Designing a minibinder for a DMP19 C-terminal domain-containing protein

The target is the DNA mimic protein DMP19 C-terminal domain-containing protein from Planctomycetia.

Target sequence: MPTETEVFDRIDSVIEPFDSYKRALEDLREIPPGFAYCFAIHYVHADIFNGGISQLHGNSSWCLILDAIDGAKAANVPAVAQVLREIVYYYHAKGRSKLKRRIPDGYFDDMPSDWDKSLETLEDDYFALESDIENLIPTLCEKHESLFQPSA

Starting binder sequence: MKRSRFSPAQQEKTRNVFDSLETDEEKLVFLVDVALADPNVSEELKEAAARGIVIFEESDDEEEKDRALMRVISAFMDHYFS

The predicted pose of the binder on its target:
Amino acid sequence: MPTETEVFDRIDSVIEPFDSYKRALEDLREIPPGFAYCFAIHYVHADIFNGGISQLHGNSSWCLILDAIDGAKAANVPAVAQVLREIVYYYHAKGRSKLKRRIPDGYFDDMPSDWDKSLETLEDDYFALESDIENLIPTLCEKHESLFQPSA
Amino acid sequence: MKRSRFSPAQQEKTRNVFDSLETDEEKLVFLVDVALADPNVSEELKEAAARGIVIFEESDDEEEKDRALMRVISAFMDHYFS
């Protein structure tokens, strides 16, 4: 089983010199997927913890969000995967409020009355999961070592 | 099983809107916006929707975008049309 130190030492050796998160992900695709998951979880969480959810989409780490989601799924922590998906929905809906031409007027008239749920940020839900989020990388290293090994 | 299937009238309305859209991005956004309004949306469609949004926003690879749209379409059809 790899340690977190070994995982991040390997990540650093692959992405050095660092240019961008997009380039780092491209380089990490050349090694087993657990490394990209740990990289993405680490930097997405750091950005949210330091700057909150409201700034995440504008940060360079936004391109990491799918690998962070995939890492949470691989760790078998679906609650974290879902709150990260809801952050994606939030930013989509915020942009959509300026472009409401996709759904024709009256389209929802024959849908159940509980549709049209407002999409709001779930920042409190994210931080309620802080312990689970901070345990993702240890869980991947300790219980999912195949993610750090070449395909058989 | 949840009662998510669209009626024939809802299916026809949805198909007509989808077919009227000119671009893959418009089609993706329409399907995602419909699905995200649904409090009972399936896990598969939730995943496809989030992935589709990010891929269309971040990717320059047209084949990756096409696969992402096809995944949203497939999950949408399974949830509402099956």

All structures and outcomes here are computed, with effects on binding inferred from models of the complex rather than measured.

1. What does E47D, which shortens an acidic side chain in binder helix 3, do to the starting design? It raises predicted affinity, and the edited design becomes the parent, the running best on which further edits are made. Like the glutamate, D47 forms salt bridges with the target's K73 and R85 and lies near its like-charged D70. The partners are unchanged, so the contacts do not explain the gain. A shorter side chain may simply lose less freedom on binding.

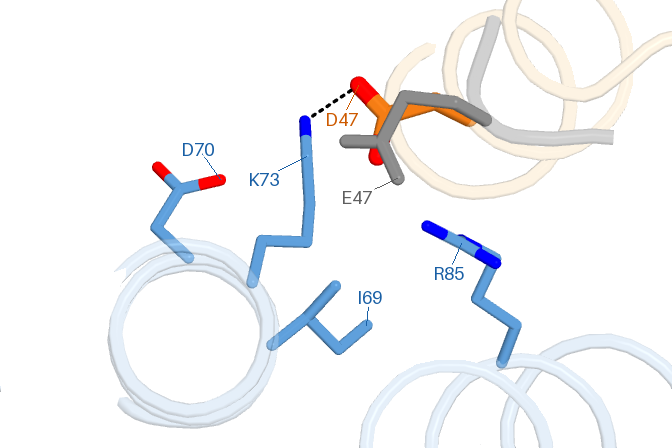
E47D with target residues I69, D70, K73 and R85, showing the old side chain in gray, the new one in orange and the target in blue. The close-ups each come from a single predicted structure, whose polar contacts are dashed; some don't hold up in repeat predictions, and the text doesn't count them.

2. How does L36N, a polar replacement in binder helix 2, fare? It scores below the parent. The leucine lies against the target's Y89 and L119, whereas asparagine reaches only Y89. Nearby, binder D33 loses its salt bridge to target R96. An amide is probably a poorer match than a hydrocarbon side chain for this nonpolar patch.

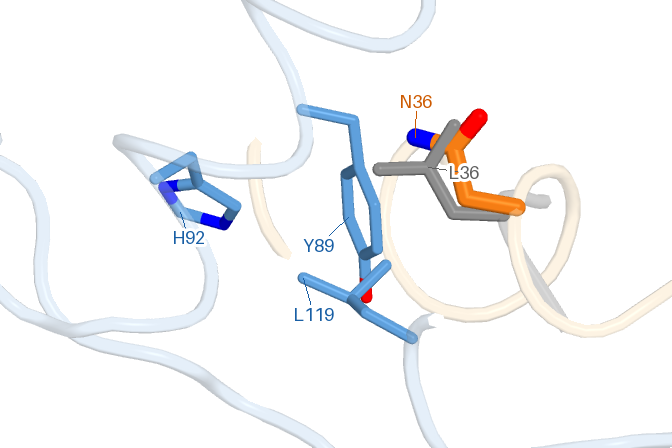
L36N beside target residues Y89, H92 and L119.

3. What happens when D33N removes a charge from binder helix 2? The modelled interaction gets weaker. Asparagine keeps the hydrogen bond to the target's H92 but gives up the salt bridge with R96 and the contact with I103. Since the two side chains are nearly the same size, the negative charge is likely to matter beside this basic stretch of the target.

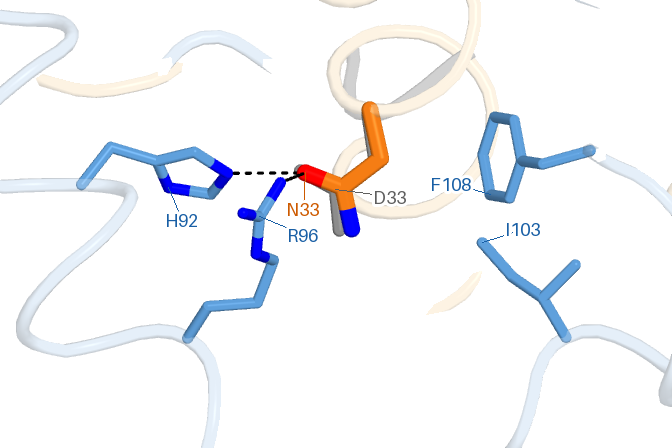
D33N with the target's H92, R96, I103 and F108.

4. How does an acid do in place of the helix 2 leucine, with L36E? Predicted affinity is much lower. Glutamate stays against the target's Y89, touches H92 and forms a salt bridge with R101, but it loses L119, as asparagine did. The new ion pair apparently cannot repay the lost hydrophobic contact and the cost of taking a charge partly out of water.

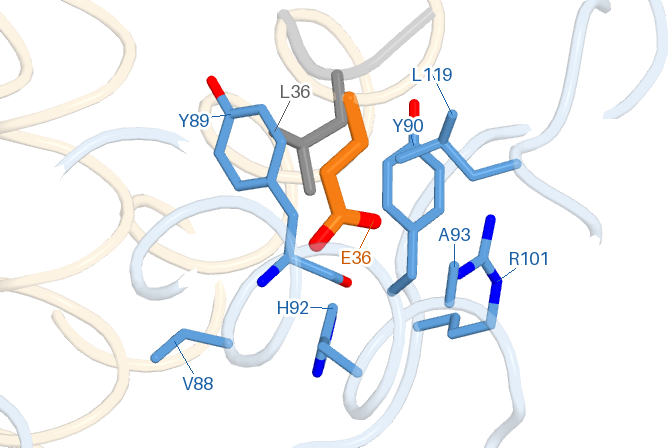
L36E among target residues V88, Y89, Y90, H92, A93, R101 and L119.

5. What follows from shortening another helix 3 acid, with E57D? This design is a better predicted binder and becomes the parent, carrying E47D+E57D. The glutamate hydrogen-bonds to the target's H57 and W62, while the aspartate instead lies against R96 and forms a salt bridge with it. Trading neutral partners for a charged one plausibly accounts for the gain. Contacts also shift along binder helix 1, where K13 now pairs with target D109, so the benefit may not be wholly local.

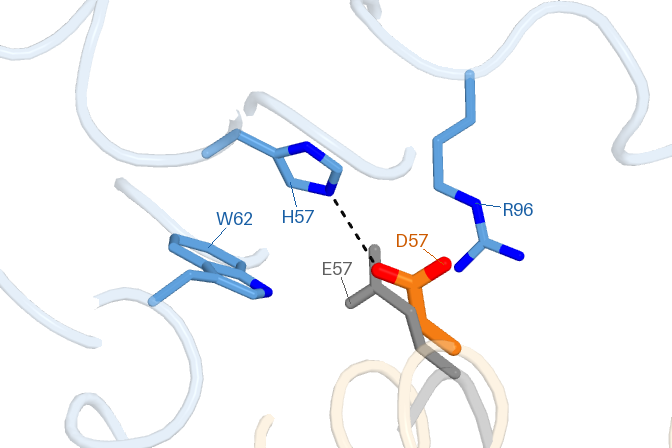
E57D with the target's H57, W62 and R96.

6. Does Q10E, which adds a charge to binder helix 1, change the outcome? It scores about level with the parent and is not carried forward. Glutamine hydrogen-bonds to the backbone of the target's Y107. Glutamate lacks the amide hydrogen-bond donor and finds no lasting partner, which suggests that this bond contributes little.

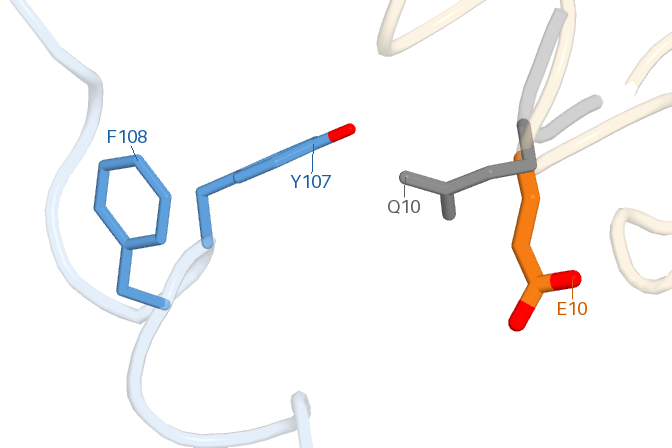
Q10E near target residues Y107 and F108.

7. What is the effect of an aromatic ring in binder helix 3, with I53F? The edit is predicted to destabilize the complex greatly. Phenylalanine touches the same target residues as isoleucine, V88 and H92, so the partners alone do not explain the drop. Binder V29 does lose its contact with H92, and one possibility is that the ring disturbs a closely fitted part of the interface.

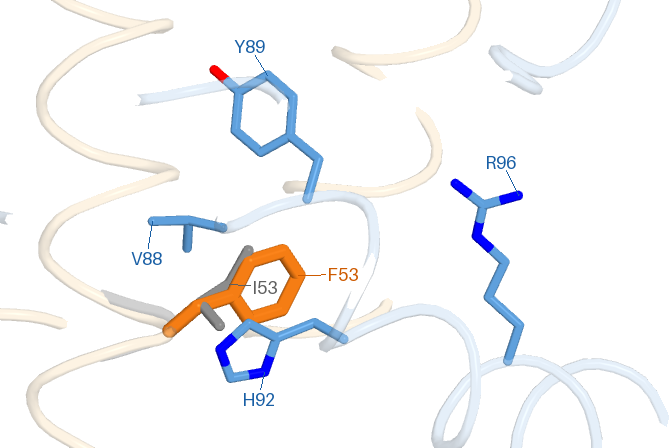
I53F with the target's V88, Y89, H92 and R96.

8. How does D47Y, an aromatic replacement for the helix 3 aspartate, compare? The result is a poorer predicted binder. Tyrosine rests against the target's I69, D70 and K73 and hydrogen-bonds to D70, but the salt bridges to K73 and R85 are gone. Both acids tried here make those bridges, which appear to be worth more than the ring's broader contact.

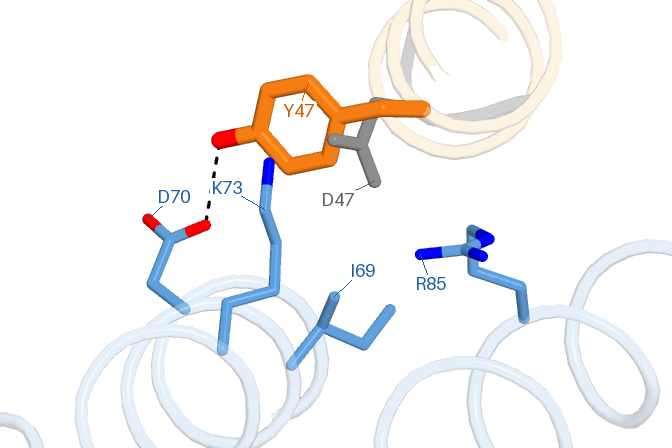
D47Y beside target residues I69, D70, K73 and R85.

9. What does a proline do in binder helix 2, with V29P? Predicted affinity is essentially unchanged, and the parent stays. Valine touches the target's H92, L99 and R102, while proline keeps L99 and R102 and exchanges H92 for K100. Proline often disrupts helices, but its compact, nonpolar ring seems an adequate substitute against this target loop.

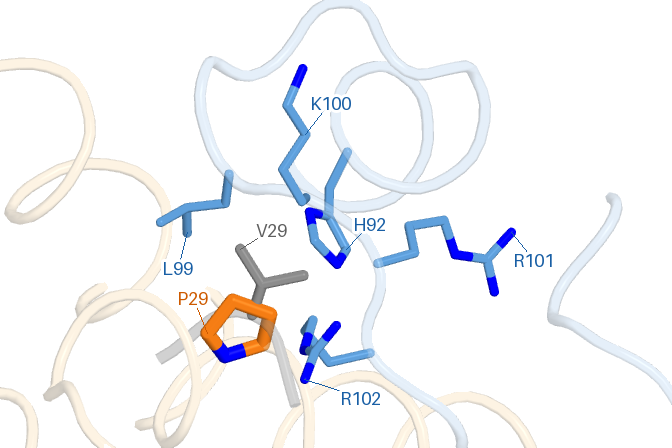
V29P with the target's H92, L99, K100, R101 and R102.

10. What comes of I53L, which swaps the helix 3 isoleucine for its isomer? It scores far below the parent. Leucine keeps the target's V88 and H92 and adds Y89, while binder I55 loses target L66 and binder V34 loses target F108. The local contacts offer no clear cause. Taken with phenylalanine, the result suggests that this site needs isoleucine's particular shape, branched next to the backbone, and that hydrophobicity alone is not enough.

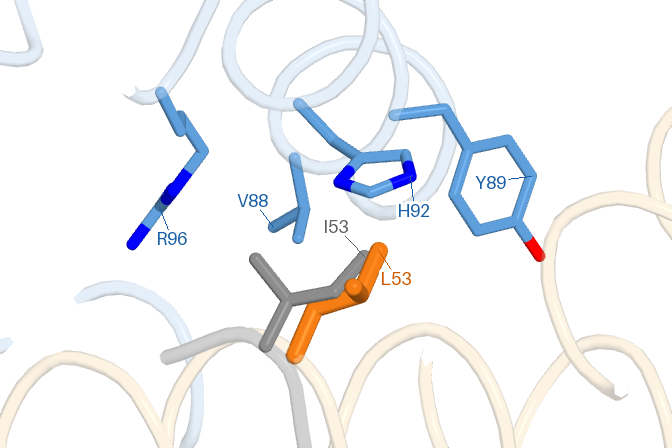
I53L among target residues V88, Y89, H92 and R96.

11. What happens when R51Q neutralizes a basic residue in binder helix 3? The modelled interaction gets much weaker. Arginine lies along the target's L66 and forms a salt bridge with D70, whereas glutamine only grazes L66 and makes no bridge. Arginine probably suits this spot because it offers both a long aliphatic stem and a positive tip.

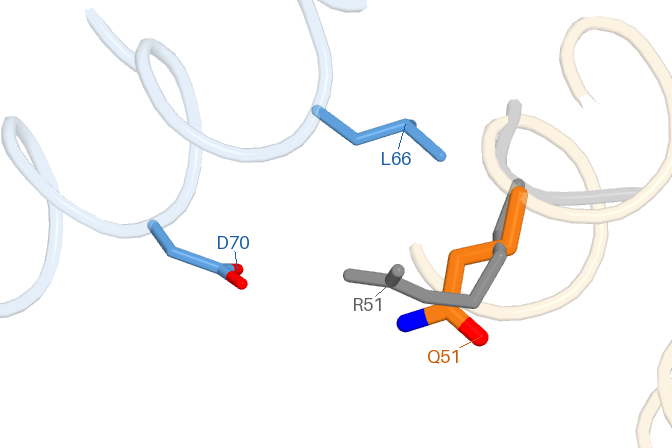
R51Q with the target's L66 and D70.

12. How does a charge reversal in binder helix 1, K13E, turn out? Predicted binding stays about the same, and the edit is not kept. Lysine touches the target's Y107 and pairs with D109, while glutamate loses both and touches P104 in a shifted pose. The D109 salt bridge therefore looks dispensable, or at least easy to compensate for.

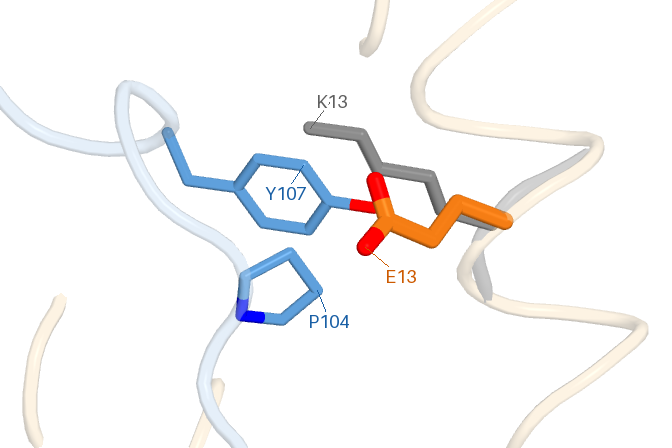
K13E near target residues P104 and Y107, with the old binder superimposed on the new pose.

13. And what of a charge reversal in binder helix 3, E43R? Predicted affinity falls far below the parent's. Glutamate forms a salt bridge with the target's R85, which the new arginine scarcely reaches. The link between binder D57 and target R96 also disappears. Replacing an attraction to R85 with a like charge is the likeliest cause.

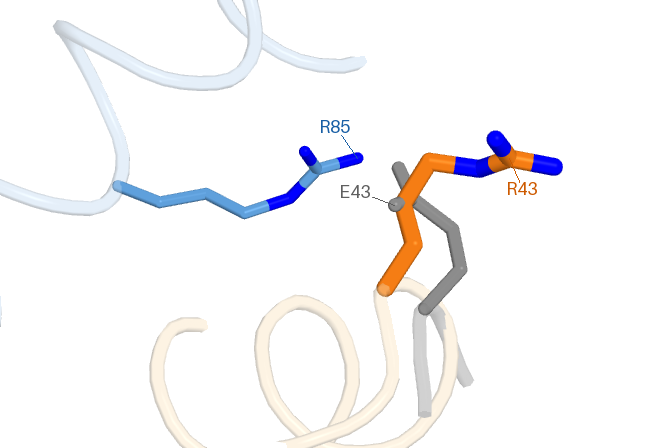
E43R beside the target's R85.

14. What does extra bulk do in binder helix 3, with A49F? The edit is predicted to destabilize the complex. Alanine makes only glancing contact with the target's Y89, and phenylalanine does no more. These contacts do not explain the decline, though the ring may disturb the binder's own packing while adding little to the interface.

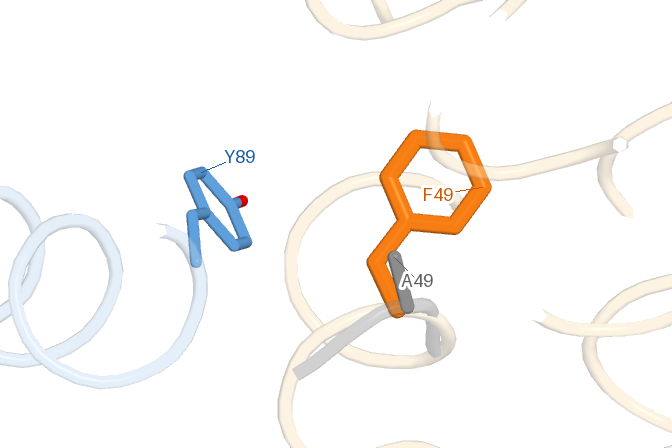
A49F next to target residue Y89.

15. How does D33W, a large aromatic replacement in binder helix 2, fare? It is a poorer predicted binder than the parent. In this parent, the aspartate hydrogen-bonds to the target's H92 and touches I103. Tryptophan spreads across R96, L99, K100, I103 and F108 but loses the hydrogen bond. Like asparagine, it removes a negative charge from basic surroundings, and the wider contact apparently does not make up for that.

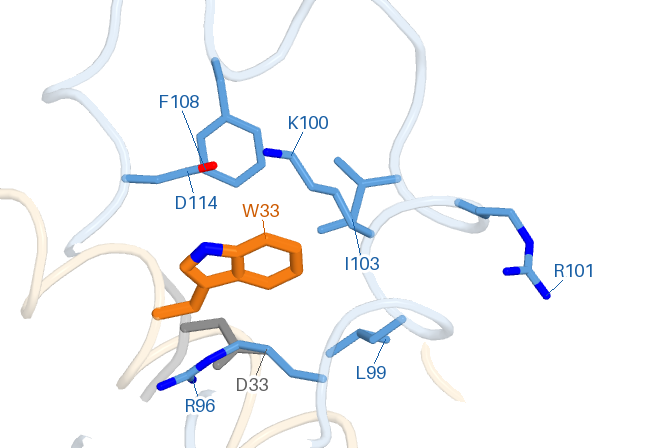
D33W among the target's R96, L99, K100, R101, I103, F108 and D114.

16. What is the result of D57Q, a longer, neutral side chain in binder helix 3? The modelled interaction becomes far weaker. Glutamine abandons the salt bridge to the target's R96 and hydrogen-bonds to W62, as the original glutamate did. Both longer side chains miss R96, which suggests that aspartate's short reach and its charge work together here.

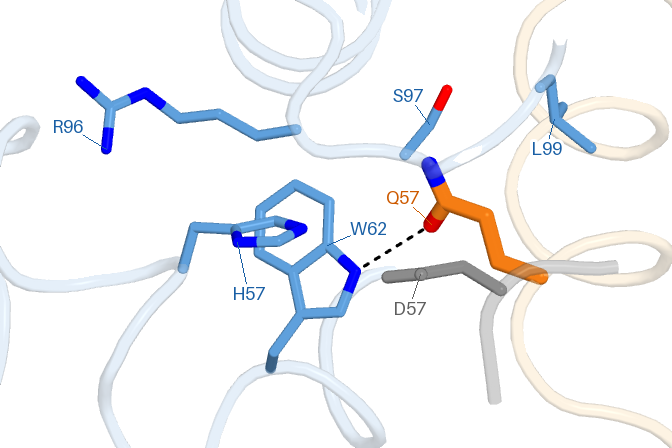
D57Q with target residues H57, W62, R96, S97 and L99.

The best design overall is the one from trial 5, carrying E47D+E57D. It scores far above the starting design, and its interface is predicted with confidence.

Final binder sequence: MKRSRFSPAQQEKTRNVFDSLETDEEKLVFLVDVALADPNVSEELKDAAARGIVIFDESDDEEEKDRALMRVISAFMDHYFS

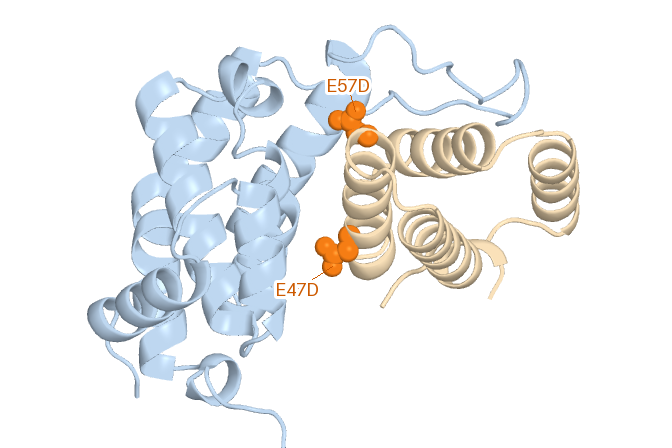
The whole final complex, with the target in pale blue, the binder in pale orange and the side chains that differ from the start as orange spheres.

The predictions favor a binder whose helix 3 matches the target's charges. That means an acid at binder position 43 for target R85, arginine at 51 for target D70 and L66, and aspartate in preference to glutamate at 47, for target K73 and R85, and at 57, for target R96. Binder helix 2 does best with aspartate at 33, beside the target's H92 and its basic loop.

Among the nonpolar contacts, the models favor isoleucine at binder position 53, against target V88 and H92, and leucine at 36, against target Y89. Binder A50 and V54 also meet the surface around target V88, and binder F30 and V34 meet target Y107, but none of these was varied. Binder positions 10, 13 and 29 each tolerate the one replacement tried.

The predictions argue against neutralizing or reversing the matched charges, putting a polar side chain at binder position 36, reshaping the isoleucine at 53, or adding aromatic bulk at 33, 47 or 49. On this target, the right charge and shape appear to count for more than touching additional residues.